# An Antibody Fv on a Tryptophan-Rich, Charged Face

## The starting interface

The target was a peptidase C-terminal archaeal/bacterial domain-containing protein from Halomonas. No laboratory measurement entered this account: the structures and the judgements of binding alike were computed.

Target sequence: MRPLSGVLAVTLLLALSGCASPYDPRDRAIELSPGQPHQGLLGPGTDIYVFTLDKPSDVVLESRVAIASSMTVTPNAVLYDAEGNVVRRDWRSGDWENFRIATTLPAGTWYLHVYDDQACFSMMDDDCMEGDRNYEILFEVTELPH

The binder was an antibody Fv, a VH paired with a VL. Residues are numbered sequentially along each chain as shown.

Starting design, VH and VL: VH: QVQLVQSGAEVKKPGESVKVSCKASGYIFGLGRIHWVRQAPGQGLEWMGWIIPISGRTQYNEKFKGRVTITADKSTSTAYMELSSLRSEDTAVYYCAREYKDTFYWGQGTTVTVSS VL: DIQMTQSPSSLSASVGDRVTITCKASQNIFDDLAWYQQKPGKAPKLLISSASTLQSGVPSRFSGSGSGTDFTLTISSLQPEDFATYFCQQYDMPPLTFGQGTKVEIK

Computed backbone of the complex, before any changes:
């Protein structure tokens, strides 16, 4: 079986391409606050986060999963603009198997999609939710001068 | 210094299986992924899959669907790649590579020859 | 799957020449590109990661540039030990894929 790409796990959002629909998963995005680590529980599909930048900024987004748990989840990330275009993705750049995205973004609204390496497509797949699924998102912003 | 030492050359017949080992040293074995890549004679490189040794989780190239199994033994710092139902076109040099933070370090390669 | 296309597939050059090899990705891979050197009977050797980051122990005559879909490896002054085959590789997303290679031969 072809493994899904890092962006195709729980794939409803890929089809949206930034266009609105009667159900828009971005309406349920969790807001990230700079400098405040966010505690998450990695779902069977994709966790969606949002943040807004008032100015062009250097942004760092990274996950932390405790290695004492043998990293029972390995978070992957895709960063999207407000139109649904992929701006960056990462499956490997953080410490251990964590993601780390460090990039410069203009002012605007940005979405971070976080999912596990092994996709969990169905609630009937009882085994895919076993183990510690806790993770943390670290979000840092440094505004750029003009 | 990172070292990946692979098992020796293998000669196999069609329909058999081969299991290549990759012993790692010089780093914490769970730190990074172990990839397997092959190169047929006179051909380019072809990615077969990876393992995340700390968790045992794997991902495979769909091309090898159901024929490749990648494992790791943390107690011996060794990764393995097993390819089953061998065909003559599986004749290649098989490499393991350690990937961590955009750096890839390669083993010396293991030649597998599949002939009747 | 992301296809990686190298140009040229081979070239002939003399010691001291400037050599340029290009690699084109079938979709945006940002800067998730590596360049390798491979000599006959040897494993690939990583020269450059992240499109432009020179690896430790690799001579400064090697440089990489580009982002998105178009990437270039440059050897500013070819040396005798540089006659080899060169590969690009994307690692933006699985399956990881390689260019078909560029053989650099002595003229």
């Amino acid at each position: 079986m072809r493994p899904l790409s890092g962006v195709l796990a729980v794939t409803l959002l890929l089809a949206l391409s930034g266009c609105a629909s009667p159900y828009d998963p971005r309406d349920r995005a969790i807001e990230l606050s700079p400098g405040q680590p966010h505690q998450g529980l990695l779902g069977p599909g994709t966790d969606i986060y949002v943040f807004t930048l008032d100015k062009p900024s250097d942004v760092v987004l990274e996950s932390r999963v405790a290695i004492a748990s043998s990293m029972t989840v390995t978070p992957n990330a895709v960063l999207y603009d407000a139109e649904g275009n992929v701006v960056r993705r990462d499956w490997r750049s953080g410490d251990w198997e964590n993601f780390r995205i460090a990039t410069t973004l203009p002012a605007g609204t940005w979405y971070l999609h976080v999912y596990d390496d092994q996709a969990c497509f169905s609630m009937m797949d009882d085994d895919c939710m076993e183990g510690d699924r806790n993770y943390e998102i670290l979000f840092e912003v440094t505004e750029l001068p003009h | 210094q990172v070292q990946l030492v692979q098992s020796g050359a293998e000669v196999k017949k069609p329909g058999e299986s081969v299991k290549v080992s990759c012993k790692a040293s010089g780093y914490i074995f769970g730190l990074g992924r172990i990839h397997w890549v092959r190169q047929a004679p006179g051909q380019g490189l072809e990615w077969m899959g990876w393992i995340i040794p700390i968790s045992g989780r794997t991902q495979y190239n769909e091309k090898f669907k159901g024929r490749v199994t990648i494992t790791a033994d943390k107690s011996t710092s060794t990764a393995y790649m097993e390819l089953s139902s061998l065909r003559s076109e599986d004749t290649a040099v098989y490499y393991c590579a350690r990937e961590y933070k955009d750096t890839f370090y390669w083993g010396q390669g293991t030649t597998v020859t599949v002939s009747s | 799957d992301i296809q990686m296309t190298q140009s040229p597939s081979s070239l002939s050059a003399s010691v001291g020449d400037r050599v340029t090899i290009t690699c084109k990705a079938s979709q945006n891979i940002f800067d998730d590109l590596a360049w390798y050197q491979q000599k006959p009977g040897k494993a690939p050797k990583l020269l450059i990661s992240s499109a432009s980051t020179l690896q430790s122990g690799v001579p400064s005559r090697f440089s990489g540039s580009g982002s998105g879909t178009d990437f270039t490896l440059t050897i500013s002054s070819l040396q005798p030990e540089d006659f080899a085959t060169y590969f690009c590789q994307q690692y933006d997303m699985p399956p990881l894929t390689f260019g078909q290679g560029t053989k650099v031969e002595i003229k």

In the starting model, the Fv covered a target face that mixed tryptophans (W91, W96), arginines (R88, R89, R92) and acids (D95, E97, D116, D117). VH R33 formed salt bridges with target E97 and D117 and used its side chain to hydrogen-bond the backbone of W91. VH R57 paired with D116. VH I52 and I54 lay against the patch around I67, S70, M71 and T74, while VH Y100 met W96. Across the interface, VL D31, D32 and D92 faced the target arginines. This design was the first baseline, and each variant below was compared with the best design so far.

## The rim: VH CDR-H1 and VL CDR-L3

The first variant combined VH L31F in CDR-H1, VH Q59L in CDR-H2 and VL M93V in CDR-L3. The annotation would read: probably a worse binder. VH F31 still rested on target W96, and VL V93 still touched R89. VH Q59 had only grazed L4, and L59 lost even that. Elsewhere, VH R33 no longer packed against E97, nor VH I54 against M71. These small losses agreed with the prediction but did not show which edit mattered. The baseline stayed.

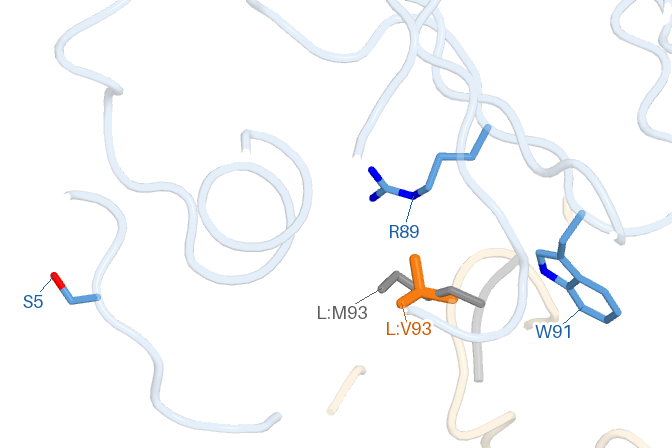
Close-up of VL M93V with target residues S5, R89 and W91; the old side chain is gray, the new one orange and the target blue. Here and below, any dashes link polar atoms that lie close in one sampled model; the discussion ignores those that don't recur across predictions.

## The arginines of CDR-H1 and CDR-H2

The next variant carried VH R33N and VH R57K. If both edits were made, binding would probably be severely compromised. In the baseline, R33 paired with target E97 and D117, and R57 with D116. The model reached no trustworthy placement for the variant, so its new contacts could not be read. Asparagine has no charge to offer two acids, which may be part of the reason. The baseline was kept.

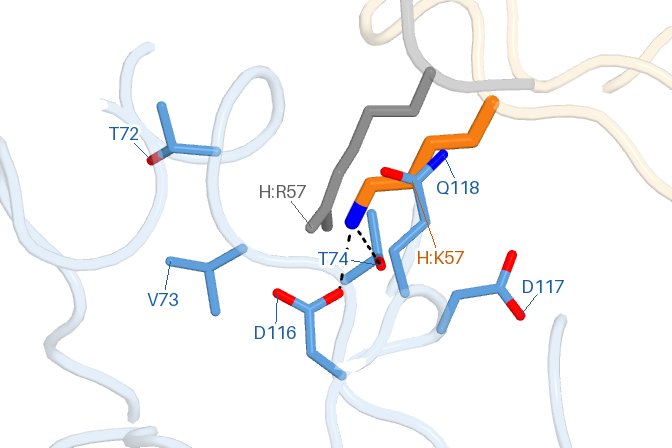
Close-up of VH R57K with target residues T72, V73, T74, D116, D117 and Q118.

VH R33A was then paired with VH S55R in CDR-H2. For this variant, the interface was predicted to bind far worse. Alanine removed the whole charged side chain that had reached W91, E97 and D117. S55 had made only slight contact with target S70 and M71, and arginine there was much bulkier. Again no reliable pose emerged. The loss of charge at position 33 was a plausible cause, but the pairing left S55R under suspicion too. The baseline did not change.

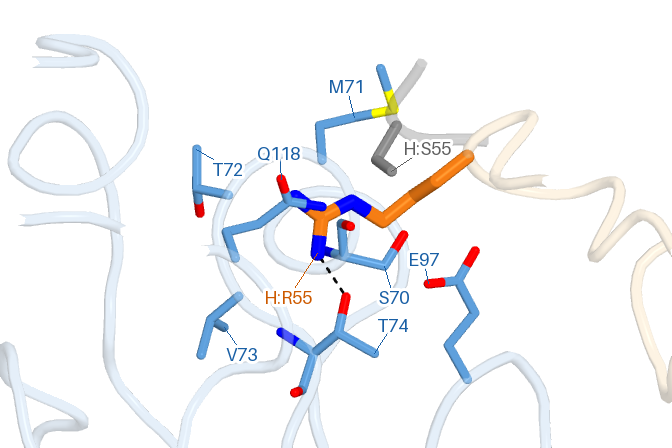
Close-up of VH S55R with target residues S70, M71, T72, V73, T74, E97 and Q118.

Another variant joined VH R57Y to VL D31Y in CDR-L1. The annotation: probably a much worse binder. R57 had bridged to target D116, hydrogen-bonded T74 and packed on Q118; VL D31 had bridged to R88. Tyrosine is uncharged at ordinary pH, so neither replacement could keep its salt bridge, a likely contributor to the predicted loss. The model gave no dependable view of what replaced them, and the baseline remained in place.

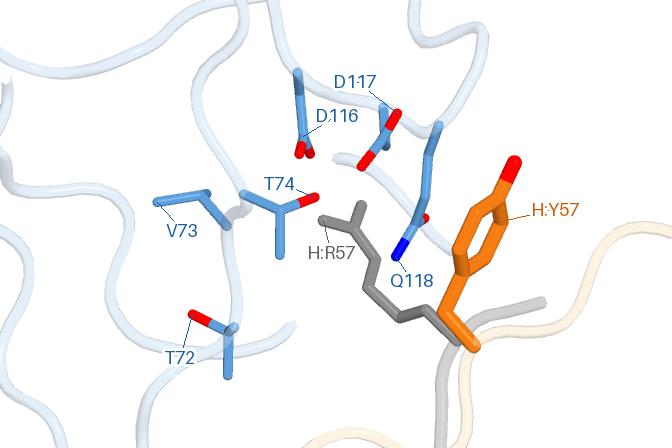
Close-up of VH R57Y with target residues T72, V73, T74, D116, D117 and Q118.

## The CDR-H2 patch and its neighbors

Three VH edits came together next: I52N and I54L in CDR-H2, and E99H in CDR-H3. If they were made, binding would probably be untouched. N52 and L54 kept only light contact where the isoleucines had packed on target T74, E97, I67, S70, M71 and W96. H99 still lay on W91 and R92. New backbone hydrogen bonds from VH G32 and R33 to E97 may have offset the thinner packing. With no predicted gain, the baseline was retained.

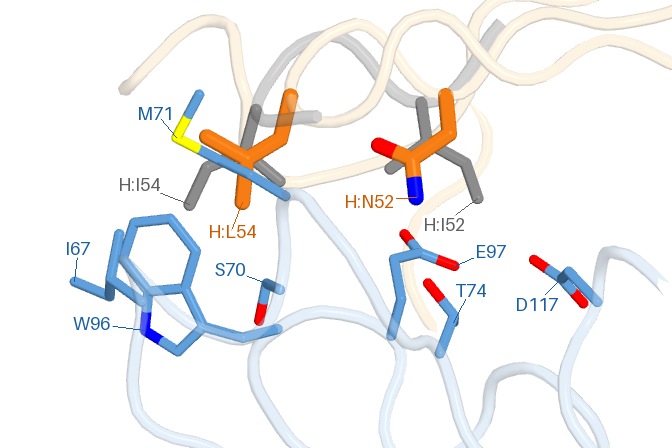
Close-up of VH I54L and I52N with target residues I67, S70, M71, T74, W96, E97 and D117.

The following variant held VH S55T, VL D32S and VL M93Y. For it, the interface was predicted to bind worse. VL D32 had formed salt bridges with target R88 and R92; S32 merely brushed R92. VL Y93 touched R89 more lightly than methionine had, and T55 remained a marginal contact. VH R57 gained a side-chain hydrogen bond to the backbone of T72. The lost negative charge at VL 32 probably outweighed that gain, though the edits were not separated. The baseline stood.

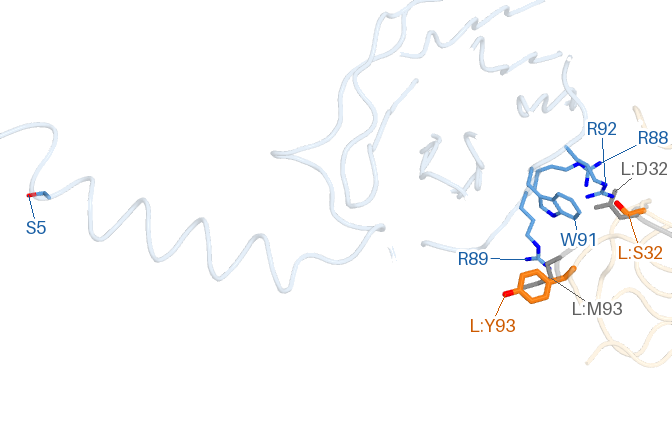
Close-up of VL M93Y and D32S with target residues S5, R88, R89, W91 and R92.

VH L31S and VH I52N were tried as a pair. The annotation: probably a worse binder. S31 still met target W96, and N52 kept E97 but lost T74. The model also gained contacts, including VH Y100 on D95 and a hydrogen bond from VH D102 to S93, while VL Y91 lost its backbone hydrogen bond to W91. Smaller, more polar side chains may have covered the surface less well, but the contacts did not settle the matter. The baseline was unchanged.

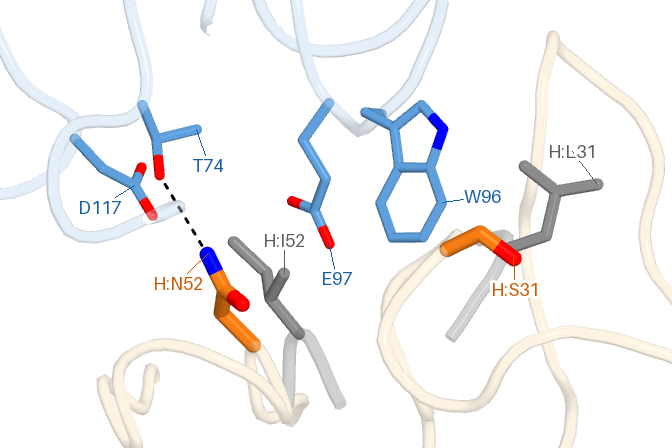
Close-up of VH I52N and L31S with target residues T74, W96, E97 and D117.

## Position 57 and the edge of CDR-H1

VH L31Q, VH R57K and VH T103V, the last in CDR-H3, formed the next variant. If these edits were made, binding would probably be improved. K57 kept the salt bridge to target D116, the hydrogen bond to T74 and the packing on Q118, and its side chain added a hydrogen bond to the backbone of T72. Q31 still lay on W96; position 103 had no steady contact before or after. Lysine's retained positive charge plausibly suited D116. All three edits were carried forward into a new baseline.

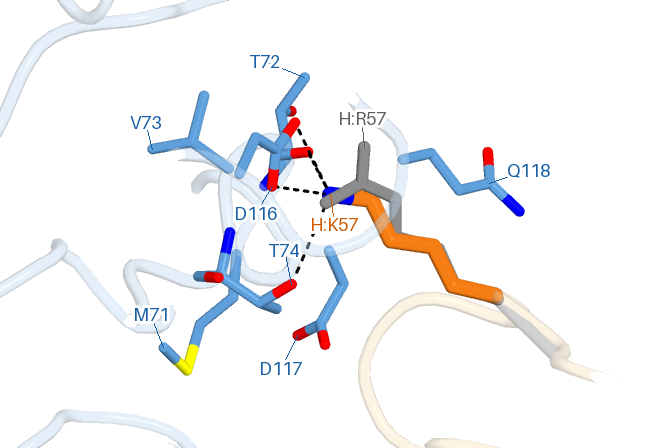
Close-up of VH R57K with target residues M71, T72, V73, T74, D116, D117 and Q118.

## CDR-H3 and the light-chain loops

Against that baseline came VH Y100F, VL D32E and VL L96F. For this variant, the interface was predicted to bind far worse. Y100 had packed on target W96 and hydrogen-bonded its backbone; phenylalanine keeps the ring but lacks the hydroxyl. VL E32 kept the charge of D32 on a longer side chain, and VL L96 had only skimmed W91. The loss of the tyrosine hydroxyl may have contributed, but no settled pose was available to test that. The baseline stayed.

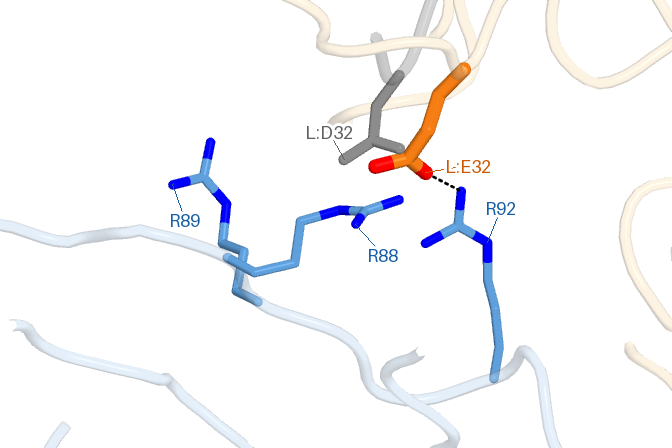
Close-up of VL D32E with target residues R88, R89 and R92.

VH I52A and VH E99Q followed. The annotation: probably a better binder. A52 made only slight contact with target E97, and Q99 kept W91 but gave up R92. Around them, VH K57 packed on T74 and VH K101 on S93, while VH R33 lost its packing on E97 and Y100 its packing on W96. With contacts both gained and lost, the model did not explain the improvement. Both edits joined the baseline.

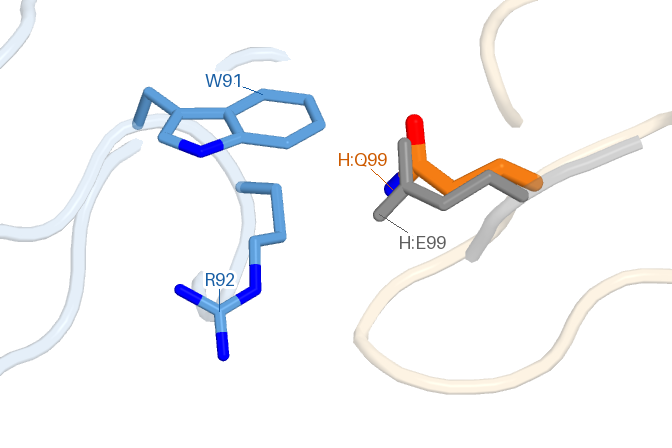
Close-up of VH E99Q with target residues W91 and R92.

VH S55N was combined with VL F30Q in CDR-L1. If both were made, binding would probably be untouched. The N55 side chain hydrogen-bonded the backbone of target M71. VL F30 had packed on V86, V87 and R88; Q30 left the valines, packed on R88 and R89, and hydrogen-bonded the R89 backbone. Polar contacts may simply have replaced greasy ones at little net gain. Neither edit was adopted.

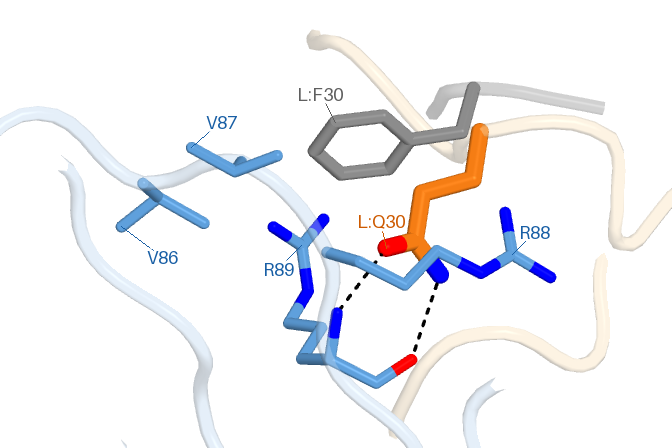
Close-up of VL F30Q with target residues V86, V87, R88 and R89.

VH R33K, VH Y100F and VL D32Y came next. For this variant, the interface was predicted to bind far worse. Lysine kept a positive charge near target E97 and D117, F100 lacked the hydroxyl that tyrosine offered near W96, and VL Y32 gave up the charge facing R88 and R92. The lost acid was one likely liability, but three contact residues had changed and the pose was unreliable. The baseline held.

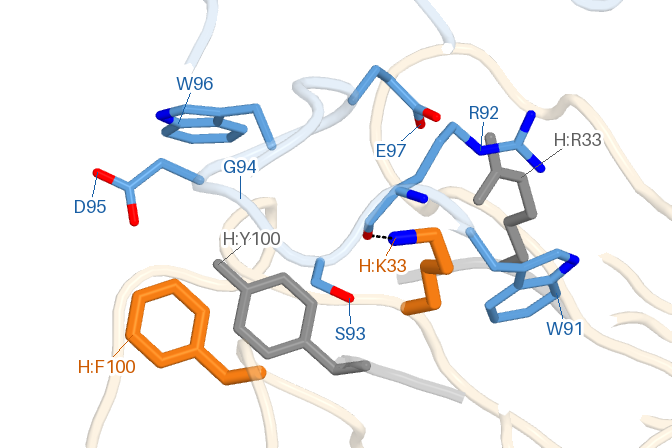
Close-up of VH R33K and Y100F with target residues W91, R92, S93, G94, D95, W96 and E97.

Next came VH R33L, VH K57Q and VL Y91K in CDR-L3. The annotation: probably a much worse binder. R33 and K57 had bridged to target E97, D117 and D116, and VL Y91 had packed on R92. Leucine and glutamine carry no charge, while K91 placed a positive charge beside an arginine. This poor charge matching probably hurt, although the model could not position the variant with confidence. No edit was kept.

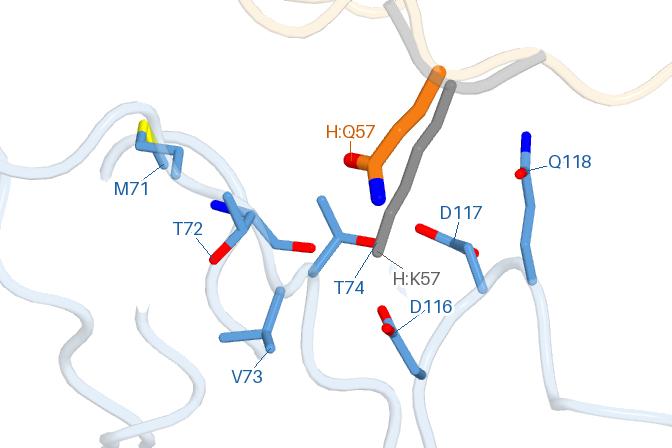
Close-up of VH K57Q, with the variant laid onto the earlier design's pose, and target residues M71, T72, V73, T74, D116, D117 and Q118.

## Around the tryptophans

A further VH variant carried G30T in CDR-H1, K57R and Q99L. If these were made, binding would probably be compromised. T30 gained a hydrogen bond to target W96, and L99 still packed on W91. R57 kept D116, T74 and Q118 but lost the hydrogen bond to the T72 backbone. VH K101 also lost S93. The missing polar contact at T72 may have mattered, but it could not be isolated. The baseline remained.

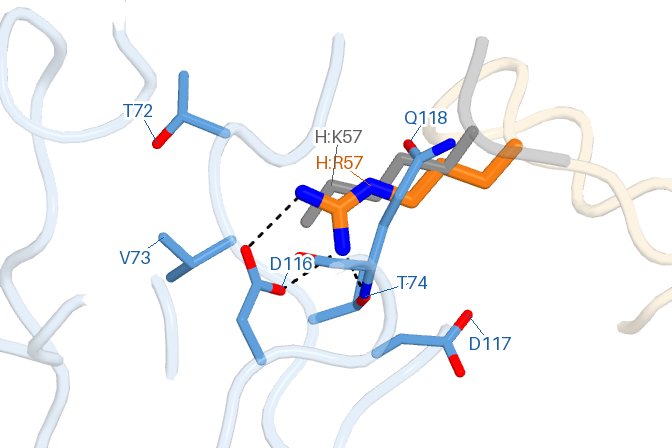
Close-up of VH K57R with target residues T72, V73, T74, D116, D117 and Q118.

The last variant brought together VH G30L, A52I and P53T. For it, the interface was predicted to bind better. I52, the residue of the starting design, packed on target T74, E97 and D117, where alanine had barely reached E97. L30 touched W96 only lightly, and position 53 made no steady contact. VH R33 regained its packing on E97, and W50 on W91. The larger side chain at 52 probably filled space that alanine left open. All three edits were carried forward.

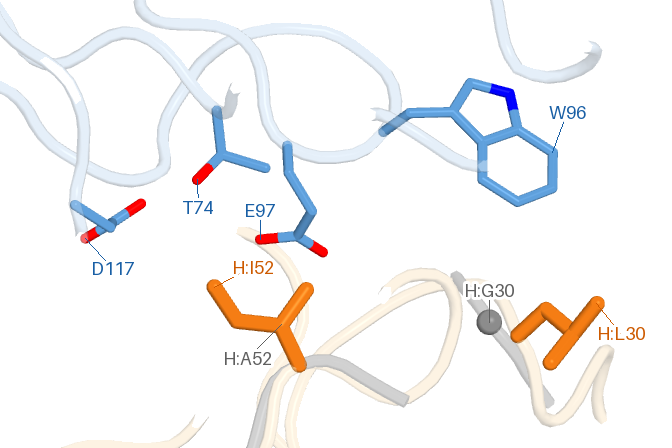
Close-up of VH A52I and G30L with target residues T74, W96, E97 and D117.

## The final design

This last baseline was the best design overall, predicted to bind far better than the start. It differed by VH G30L, L31Q, P53T, R57K, E99Q and T103V.

Final design, VH and VL: VH: QVQLVQSGAEVKKPGESVKVSCKASGYIFLQGRIHWVRQAPGQGLEWMGWIITISGKTQYNEKFKGRVTITADKSTSTAYMELSSLRSEDTAVYYCARQYKDVFYWGQGTTVTVSS VL: DIQMTQSPSSLSASVGDRVTITCKASQNIFDDLAWYQQKPGKAPKLLISSASTLQSGVPSRFSGSGSGTDFTLTISSLQPEDFATYFCQQYDMPPLTFGQGTKVEIK

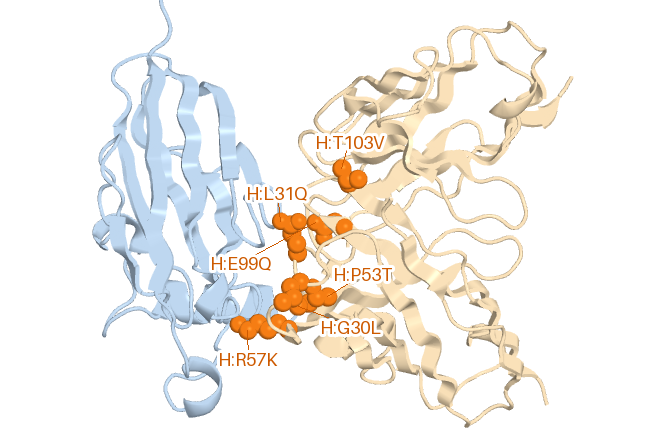
The whole final complex, with the target pale blue, the binder pale orange and the side chains that differ from the start shown as orange spheres.

## What this target wants from a binder

The predictions favored matching charge to charge. VH 33 was the clearest case: asparagine, alanine, lysine and leucine all appeared in variants predicted to be far worse, so arginine is best left alone, even though it was never changed by itself. VH 57 favored a positive side chain facing target D116. Lysine appeared in the improved designs, while tyrosine and glutamine accompanied large predicted losses; arginine served in the start but did not help when it returned in a mixed variant.

On the light chain, aspartate at VL 32 suited target R88 and R92. Serine, glutamate and tyrosine there all came with predicted losses, so charge alone may not be enough. VL D31 probably deserves the same care, on thinner evidence. VH Y100 should also be kept, since both variants with phenylalanine were predicted to be far worse, each with other edits present.

Other positions gave more room. VH 52 accepted isoleucine or alanine in improved designs, and asparagine gave mixed results. VH 99 favored glutamine over leucine, though the contacts did not say why. VH 31 worked as glutamine against W96, and VL 30 tolerated a polar replacement. The predictions favor exploring such positions while avoiding the loss of charged partners, and testing edits singly wherever a cause must be known.